Target, pyroglutamyl-peptidase I from Erysipelothrix sp.: MKKILISAFDIFGNNAANSSQLVLEQLTENQNLKMVLVPTVRQKSFETLKPFLDEAEIVICLGMASNRDKISLERVAINVDDFRIEDNEGNKPSNQAIIDGGPTAYFSTLPLIDIQSRLESLKIPVEISNSAGTFVCNHLMYQVAHYFQNTKPNGFIHLPSTDKMSLEEMTEAITVVINNI

Starting binder, a nanobody: QVQLVESGGGLVQPGGSLRLSCAASGFTVRKYTMAWFRQAPGKEREGVSWLQRNSDDTTYVDSVKDRFTISRHNANNTVYLQMNMLKPEDTAIYYCAAVKLIIGTGSERAFSYWGQGTQVTVSS

Predicted complex (target, then binder):
């Protein structure tokens, strides 16, 4: 069983909950799964996750996208911070590079097609997304990808809010991902 | 059903000691990150002490370091806050909190479960 690091974001903005945090709290414990809650804060999201990265064999970052109604498998992170709202510590960069001089983008190295096919076979709404946005989720995805330089599987999955998809269905989806990668 | 119940608050003179208890039910305290927060009158709630899940790693806010000690007693599923050398500025409602995740910051936004609080008053 591979050592999996999985992360979620804390509550942000005016939201009453974060579906990524709720899903992680429902997952079955095991010795190969490390579950970390990161702050919805530009640099601190990555700083919180960083101490666990070297031990991990696979990294899956989860976040909430309240305007979506499907699980979104993010194909790409781009080297841009362009926050539409303040993060939880008041940062609101506009058109700033995440890493000065870094590559324009990183692709996910998770097996997105296999994940999509498995979720579709369970009739769980899923898509491959070509934009993770330019808020803290894209920031964390980019930073993790940059840290690994394609040497370890890593990627980001956006979840809808619980009013768009039940917590049970999202938890089933992430359980399938964890058990089949 | 997850439930946290604090006890042990009260009135104490400056320099005194109190031990707060947080009895947990519906989960095993070792499997959760446990924390104490406090809210003084007219102030925002602030983190006081944290104990990460599945570890003995403890963290304290600077103002209570070396005076307060968080501990976990797995046999009775209880978390304690030993408070020594109490000062008037320690006067607050103290809350126990829990989350089933490793956390990187002590922000209250990280915590899913909360007790009702217990009053600590430090005055002569």
């Amino acid at each position: 069983m591979k050592k999996i690091l999985i992360s979620a974001f804390d509550i942000f903005g005016n939201n009453a909950a974060n579906s990524s945090q709720l899903v992680l709290e429902q997952l079955t414990e095991n010795q190969n799964l490390k579950m970390v809650l990161v702050p919805t804060v530009r640099q601190k999201s990555f700083e919180t996750l960083k101490p666990f990265l070297d031990e991990a064999e696979i990294v899956i970052c989860l976040g909430m996208a309240s305007n979506r109604d499907k699980i979104s498998l993010e194909r790409v992170a781009i080297n841009v911070d362009d926050f539409r709202i303040e993060d939880n510590e008041g940062n609101k960069p506009s058109n700033q590079a995440i890493i000065d001089g870094g590559p324009t983008a990183y692709f996910s190295t998770l097996p997105l097609i296999d994940i999509q096919s498995r979720l579709e076979s369970l009739k769980i709404p899923v898509e491959i997304s070509n934009s993770a946005g330019t808020f803290v989720c894209n920031h964390l995805m980019y930073q993790v990808a940059h840290y690994f330089q394609n040497t370890k599987p890593n990627g980001f999955i956006h979840l809808p809010s619980t009013d768009k998809m039940s917590l049970e269905e999202m938890t089933e989806a992430i359980t399938v991902v964890i058990n089949n990668i | 059903q997850v439930q946290l119940v604090e006890s042990g608050g009260g009135l104490v003179q400056p320099g005194g000691s109190l031990r707060l208890s947080c009895a947990a039910s519906g989960f095993t305290v070792r499997k959760y990150t446990m924390a104490w927060f406090r809210q003084a009158p007219g102030k925002e709630r602030e983190g006081v002490s944290w104990l990460q899940r599945n570890s003995d790693d403890t963290t304290y806010v600077d103002s209570v370091k070396d005076r307060f000690t968080i501990s976990r007693h797995n046999a009775n599923n209880t978390v304690y806050l030993q408070m020594n050398m109490l000062k008037p500025e320690d006067t607050a409602i103290y809350y126990c909190a829990a989350v089933k995740l490793i956390i990187g910051t002590g922000s209250e936004r990280a915590f899913s479960y909360w007790g009702q609080g217990t009053q600590v008053t430090v005055s002569s």

The site spans a target helix bearing Q21, L24 and E25, a strand from K34 to V38, nearby F52, and loop residues including D10, I11, E29 and N88. The binder reaches it mainly through its CDR3 loop, with R53 contributing from CDR2. Numbering is sequential along each chain and follows no antibody scheme.

All structures and binding effects here are computed, and none has been measured. Each mutant is made from the best design so far and compared with it.

## Mutant 1

Problem: Binder I102 packs against target K34, V36 and F52, and its backbone hydrogen-bonds to that of M35 and L37. What does I102->M do?

Solution: The mutant ranks far worse, with no reliable pose. Flexible, unbranched methionine probably supports this strand pairing less well than isoleucine.

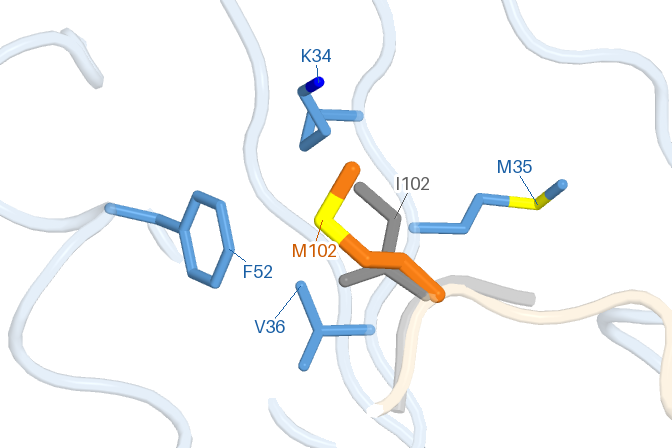
I102->M near target K34, M35, V36 and F52, with the old side chain gray, the new one orange and target residues blue. Throughout, dashed lines are the polar contacts of just the one model drawn; a bond that most other predictions lack is treated as absent in the text.

## Mutant 2

Problem: Binder L101 lies against target L24, E25, M35 and L37. How does L101->S fare?

Solution: It scores about level, and leucine stays. Serine keeps only the L37 contact, while binder K100 gains target M35 and binder I103 loses L37. Leucine's broad packing appears dispensable here.

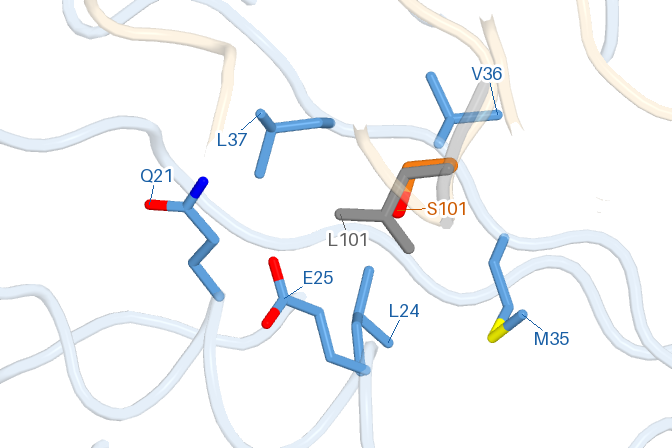
L101->S beside target L24, E25, M35 and L37.

## Mutant 3

Problem: What happens with L101->W, at the same binder position against target L24, E25, M35 and L37?

Solution: The calculation strongly disfavors it and cannot place the binder with confidence. Since serine is tolerated, tryptophan is probably too bulky for the space between helix and strand.

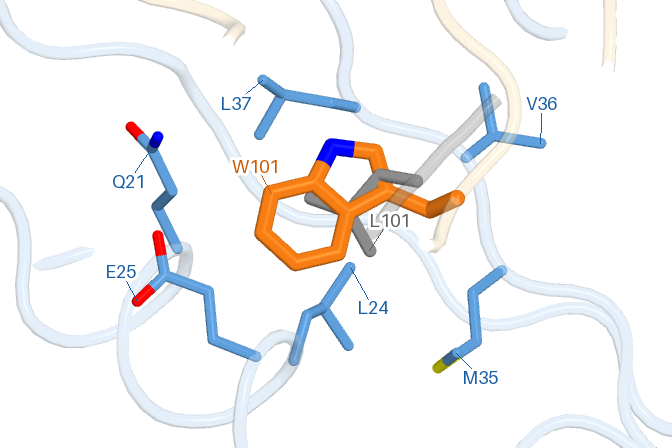
L101->W beside target L24, E25, M35 and L37.

## Mutant 4

Problem: Binder R53 forms a salt bridge with target E29, and binder S112 hydrogen-bonds to target E25. What follows from R53->F with S112->G?

Solution: The pair scores far below the best design so far, and its pose is uncertain. Each substitution removes a polar partner for a glutamate, so either could be responsible.

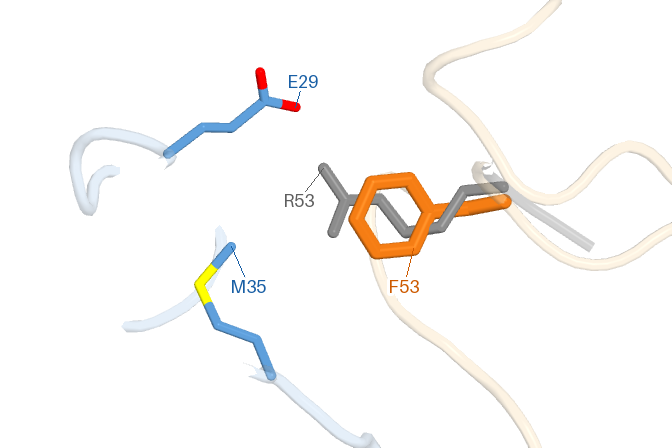
R53->F near target E29 and M35.

## Mutant 5

Problem: Binder A110 hydrogen-bonds through its backbone to target Q21. What is the effect of A110->P?

Solution: Predicted affinity is higher, and the substitution is carried forward. Proline keeps the Q21 bond and packs on target L37, while binder K100 gains a salt bridge to target E29. The ring may hold CDR3 in a shape that suits the site.

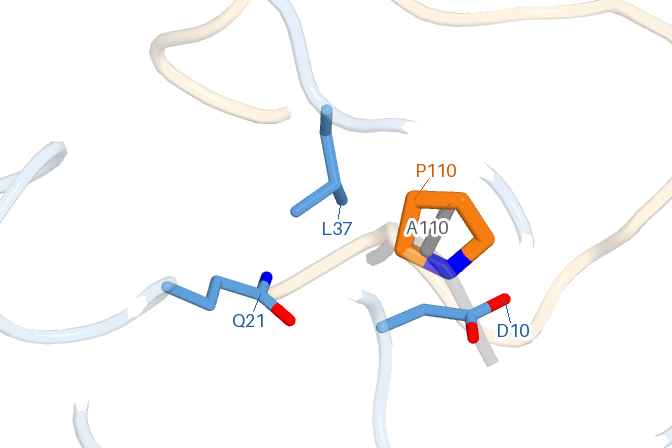
A110->P near target D10, Q21 and L37.

## Mutant 6

Problem: Binder K100 rests against target E29 and forms a salt bridge with it. How does K100->R compare?

Solution: It ranks better and becomes the best design so far. Arginine preserves the E29 contacts and adds hydrogen bonds to the target backbone at E25 and L27. Its broad guanidinium group can probably serve carboxylate and backbone carbonyls at once.

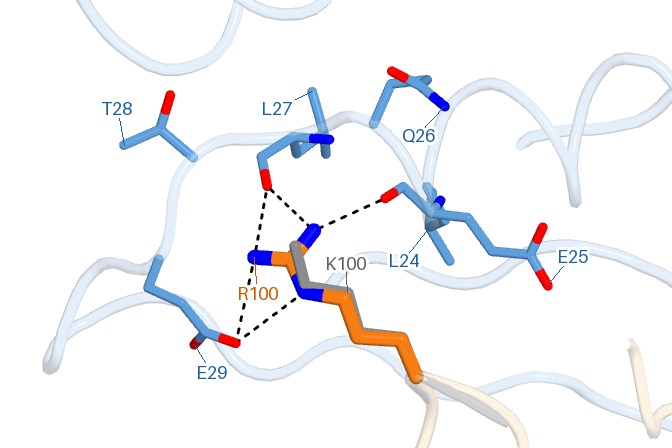
K100->R beside target E25, L27 and E29.

## Mutant 7

Problem: Binder I103 packs against target L37. What does I103->T change?

Solution: The mutant is far inferior by the score. Threonine still touches L37, so the contacts do not explain the drop. A polar hydroxyl may be unwelcome beside this leucine.

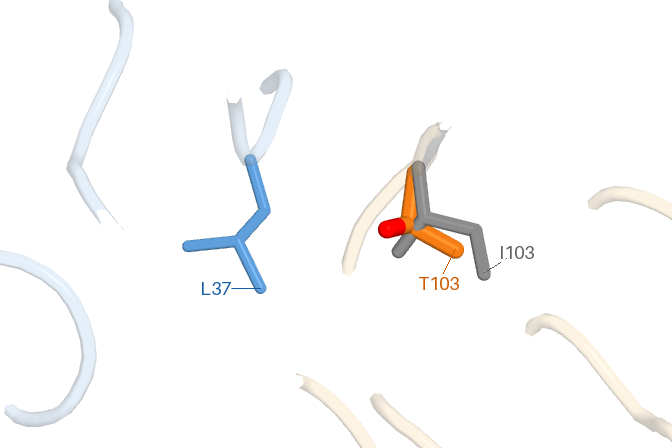
I103->T next to target L37.

## Mutant 8

Problem: Binder R109 lies against target D10 and N88. How does R109->N perform?

Solution: It ranks far worse, and no trustworthy pose emerges. Asparagine is shorter and uncharged, so it may lack both the reach to these loops and the attraction to acidic D10.

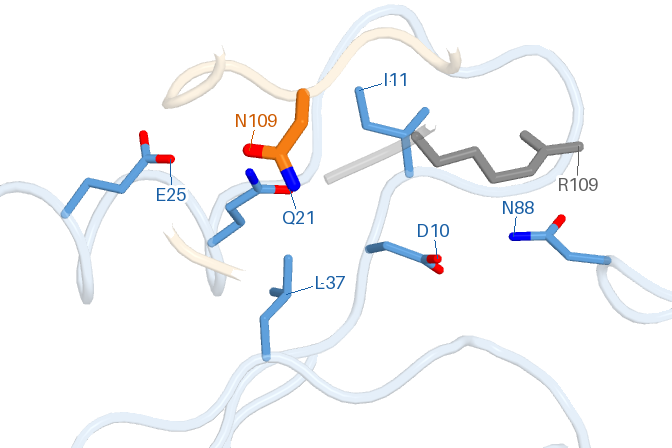
R109->N, laid onto the earlier design's pose, near target D10, I11 and N88.

## Mutant 9

Problem: Binder R53 pairs with target E29 in a salt bridge. What does R53->F do on its own?

Solution: Predicted affinity is much lower, and the binder's placement is unreliable. Phenylalanine cannot pair with a carboxylate, which likely explains the loss. This substitution could account for mutant 4, leaving the effect of S112->G unknown.

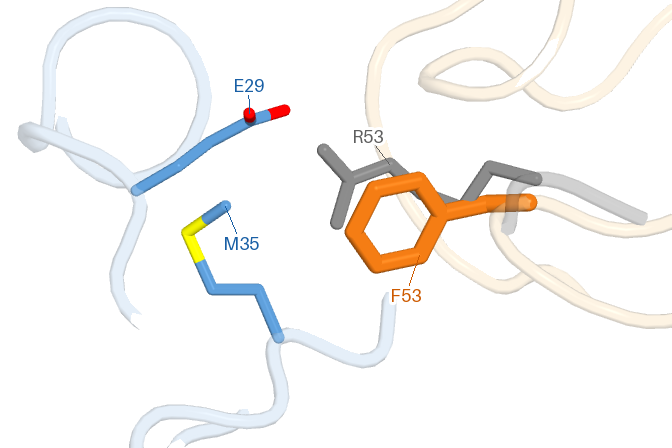
R53->F near target E29 and M35.

## Mutant 10

Problem: Neither binder T105 nor binder E108 touches the target consistently. What comes of T105->E with E108->Q?

Solution: The calculation favors the pair, and both are kept. E105 only grazes target P39 and K44. Q108 packs on target D10 and N88, which binder R109 gives up, and its backbone hydrogen-bonds to D10. Binder V99 now meets target E25, binder G104 pairs backbones with target L37, and binder P110 leaves L37.

Removing a negative charge near D10 may let the loop settle closer, but neither substitution is tested alone.

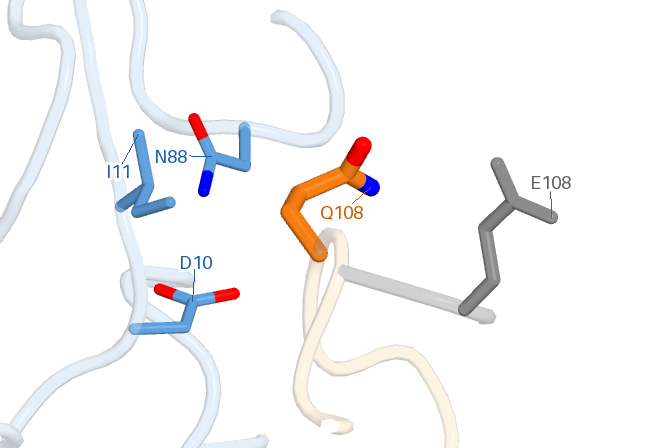
E108->Q near target D10, I11 and N88, with the old binder laid onto the new pose.

## Mutant 11

Problem: Binder I102 sits against target K34, V36 and F52, pairing backbones with M35 and L37. Where does I102->L rank?

Solution: It scores below the best design so far. Leucine keeps those contacts, and binder R109 gains a hydrogen bond to the target's I11 backbone. However, binder V99 loses target E25, and binder G104 and Q108 lose their bonds to target L37 and D10. Like methionine, leucine lacks isoleucine's beta branch, which may steady the extended backbone.

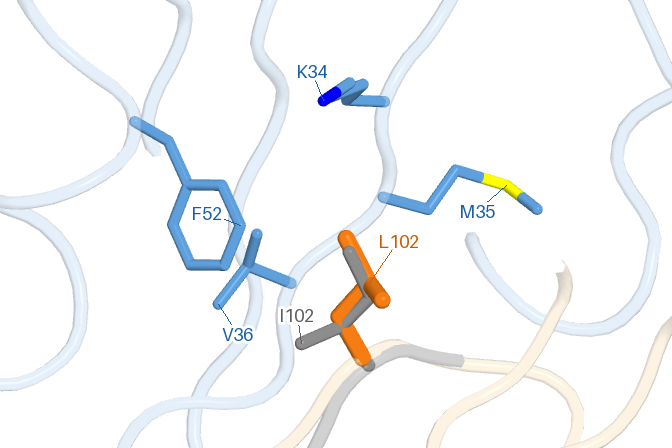
I102->L beside target K34, M35, V36 and F52.

## Mutant 12

Problem: Binder I103 now just brushes target L37, and binder S107 packs on target D10. How do I103->P and S107->D fare together?

Solution: They rank far worse, without a dependable pose. Proline could distort the backbone beside the paired strand, and aspartate could repel D10. Their effects cannot be separated.

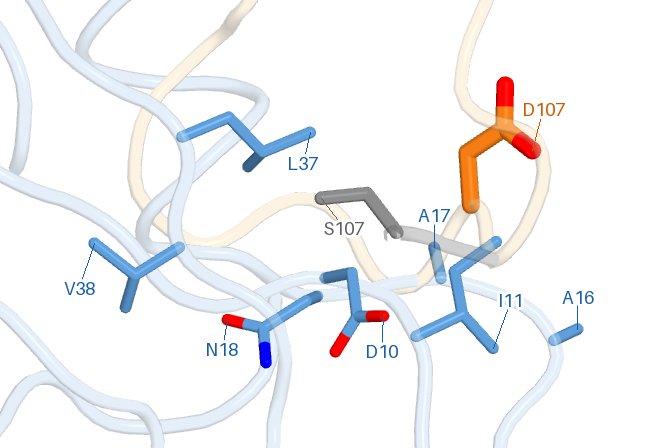
S107->D, laid onto the earlier design's pose, near target D10, I11, L37 and V38.

## Mutant 13

Problem: Binder V99 touches target E25, and binder S107 touches target D10. What results from V99->P with S107->V?

Solution: This combination is strongly disfavored by the calculation, and its binding geometry is unresolved. Proline may bend the base of CDR3, or valine may crowd the surface by D10, but neither is isolated.

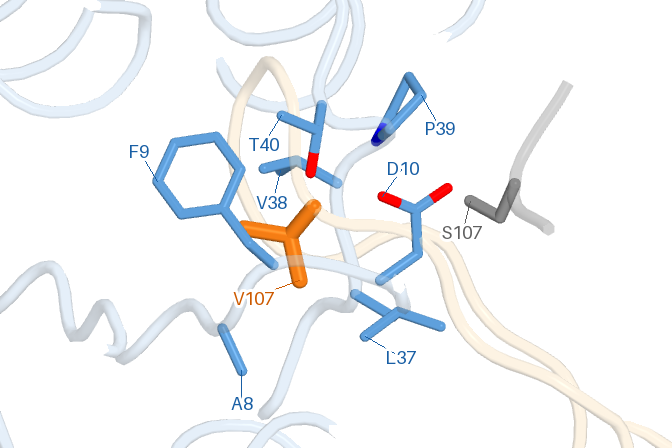
S107->V, laid onto the earlier design's pose, near target D10, L37, V38 and P39.

## Mutant 14

Problem: Binder S107 rests on target D10. What does S107->N do?

Solution: Predicted affinity is essentially unchanged, so serine remains. Asparagine hydrogen-bonds to target D10 and the backbone of L37 and V38, and packs on L37 and P39. Meanwhile binder G104 loses its L37 bond and binder Q108 its D10 packing, so gains and losses seem to cancel.

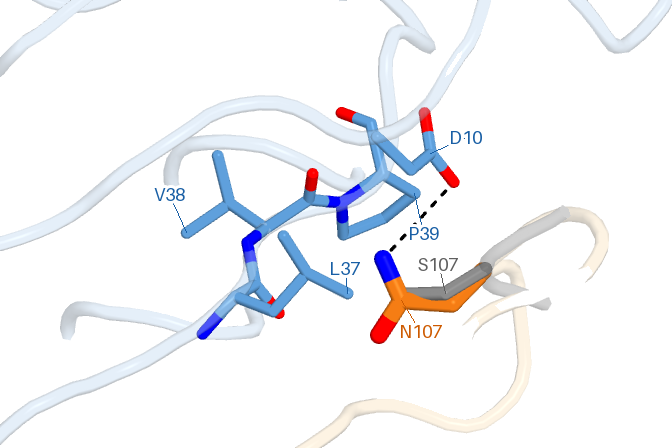
S107->N among target D10, L37, V38 and P39.

## Mutant 15

Problem: Binder R53 forms a salt bridge to target E29, while binder L101 contacts target L24, E25, M35 and L37. How does R53->D with L101->S compare?

Solution: By the score it is far inferior, and it yields no convincing pose. L101->S was neutral in the starting design, so suspicion falls on aspartate facing the like charge of E29, though that substitution is not tested alone.

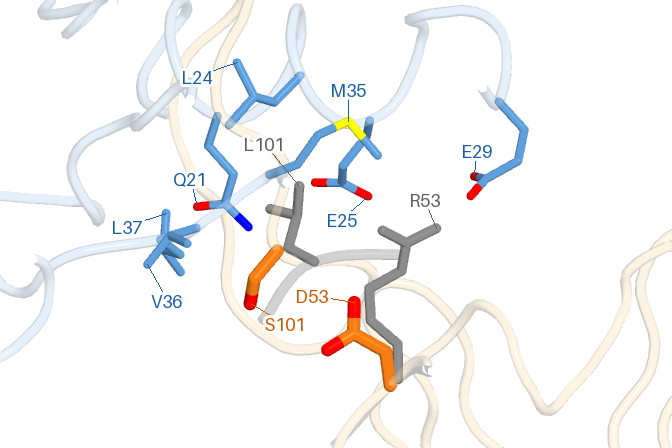
L101->S and R53->D, laid onto the earlier design's pose, near target L24, E25, E29, M35 and L37.

## Mutant 16

Problem: The backbone of binder P110 hydrogen-bonds to target Q21. What is the effect of P110->A in the present loop?

Solution: It scores far below the best design so far. Alanine keeps the Q21 bond and touches target L37, but binder V99 loses target E25, and the bonds from binder G104 and Q108 to target L37 and D10 disappear. This suggests that proline's value lies in shaping the loop.

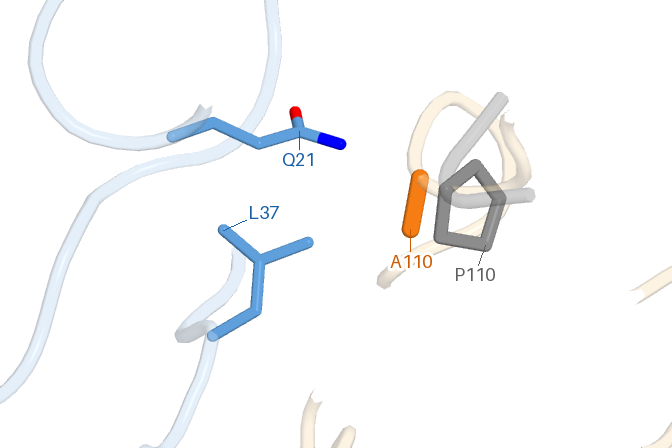
P110->A near target Q21 and L37.

## Mutant 17

Problem: Binder R53 offers its positive charge to target E29. What happens with R53->G?

Solution: The mutant ranks far worse, and glycine makes no lasting contact with the target. Both a large and a minimal replacement lose heavily, pointing to the missing salt bridge as the cause.

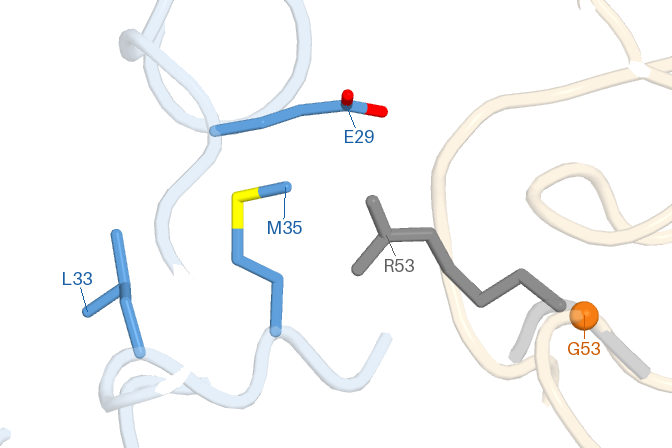
R53->G near target E29, L33 and M35.

## Mutant 18

Problem: Binder S107 sits against target D10. How does S107->R perform?

Solution: Predicted affinity is much lower. Arginine forms a salt bridge with target E89 but comes close to positively charged target K44. Binder V99 loses target E25, and binder G104 and Q108 lose their bonds to target L37 and D10. Repulsion and bulk probably displace the loop.

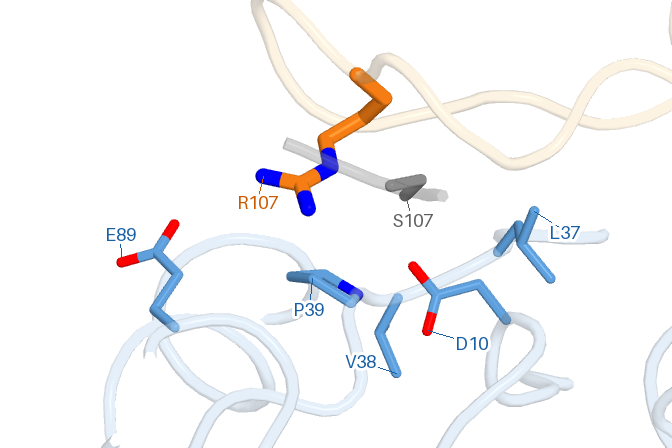
S107->R near target D10, L37, P39 and E89.

## What this target wants

The best design overall is mutant 10, carrying K100->R, T105->E, E108->Q and A110->P. It ranks far better than the start, and its interface is predicted with confidence.

Final sequence: QVQLVESGGGLVQPGGSLRLSCAASGFTVRKYTMAWFRQAPGKEREGVSWLQRNSDDTTYVDSVKDRFTISRHNANNTVYLQMNMLKPEDTAIYYCAAVRLIIGEGSQRPFSYWGQGTQVTVSS

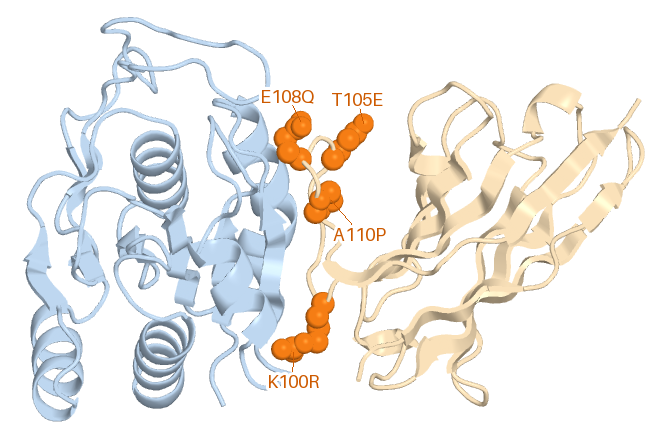
The final complex, with the target pale blue, the binder pale orange and side chains that differ from the start as orange spheres.

The predictions favor a binder whose backbone pairs with the target strand at M35 and L37, through I102 and G104. They prefer beta-branched isoleucine at binder position 102, against target K34, V36 and F52, and isoleucine over threonine at 103. Around target E29, they favor arginine at both binder positions 53 and 100.

Proline is preferred at binder position 110, probably to shape the loop. Binder E105 and Q108 are favored as a pair, with Q108 meeting target D10 and N88. Binder R109, which ends up against target I11, is preferred to asparagine. Binder V99 and S112 contact target E25, but their individual worth is untested.

Binder position 101 tolerates leucine or serine, and 107 serine or asparagine. The calculations argue against tryptophan at 101, arginine at 107 and loss of the positive charge at 53. They also give no support to added contacts that cost the loop its backbone hydrogen bonds to the target.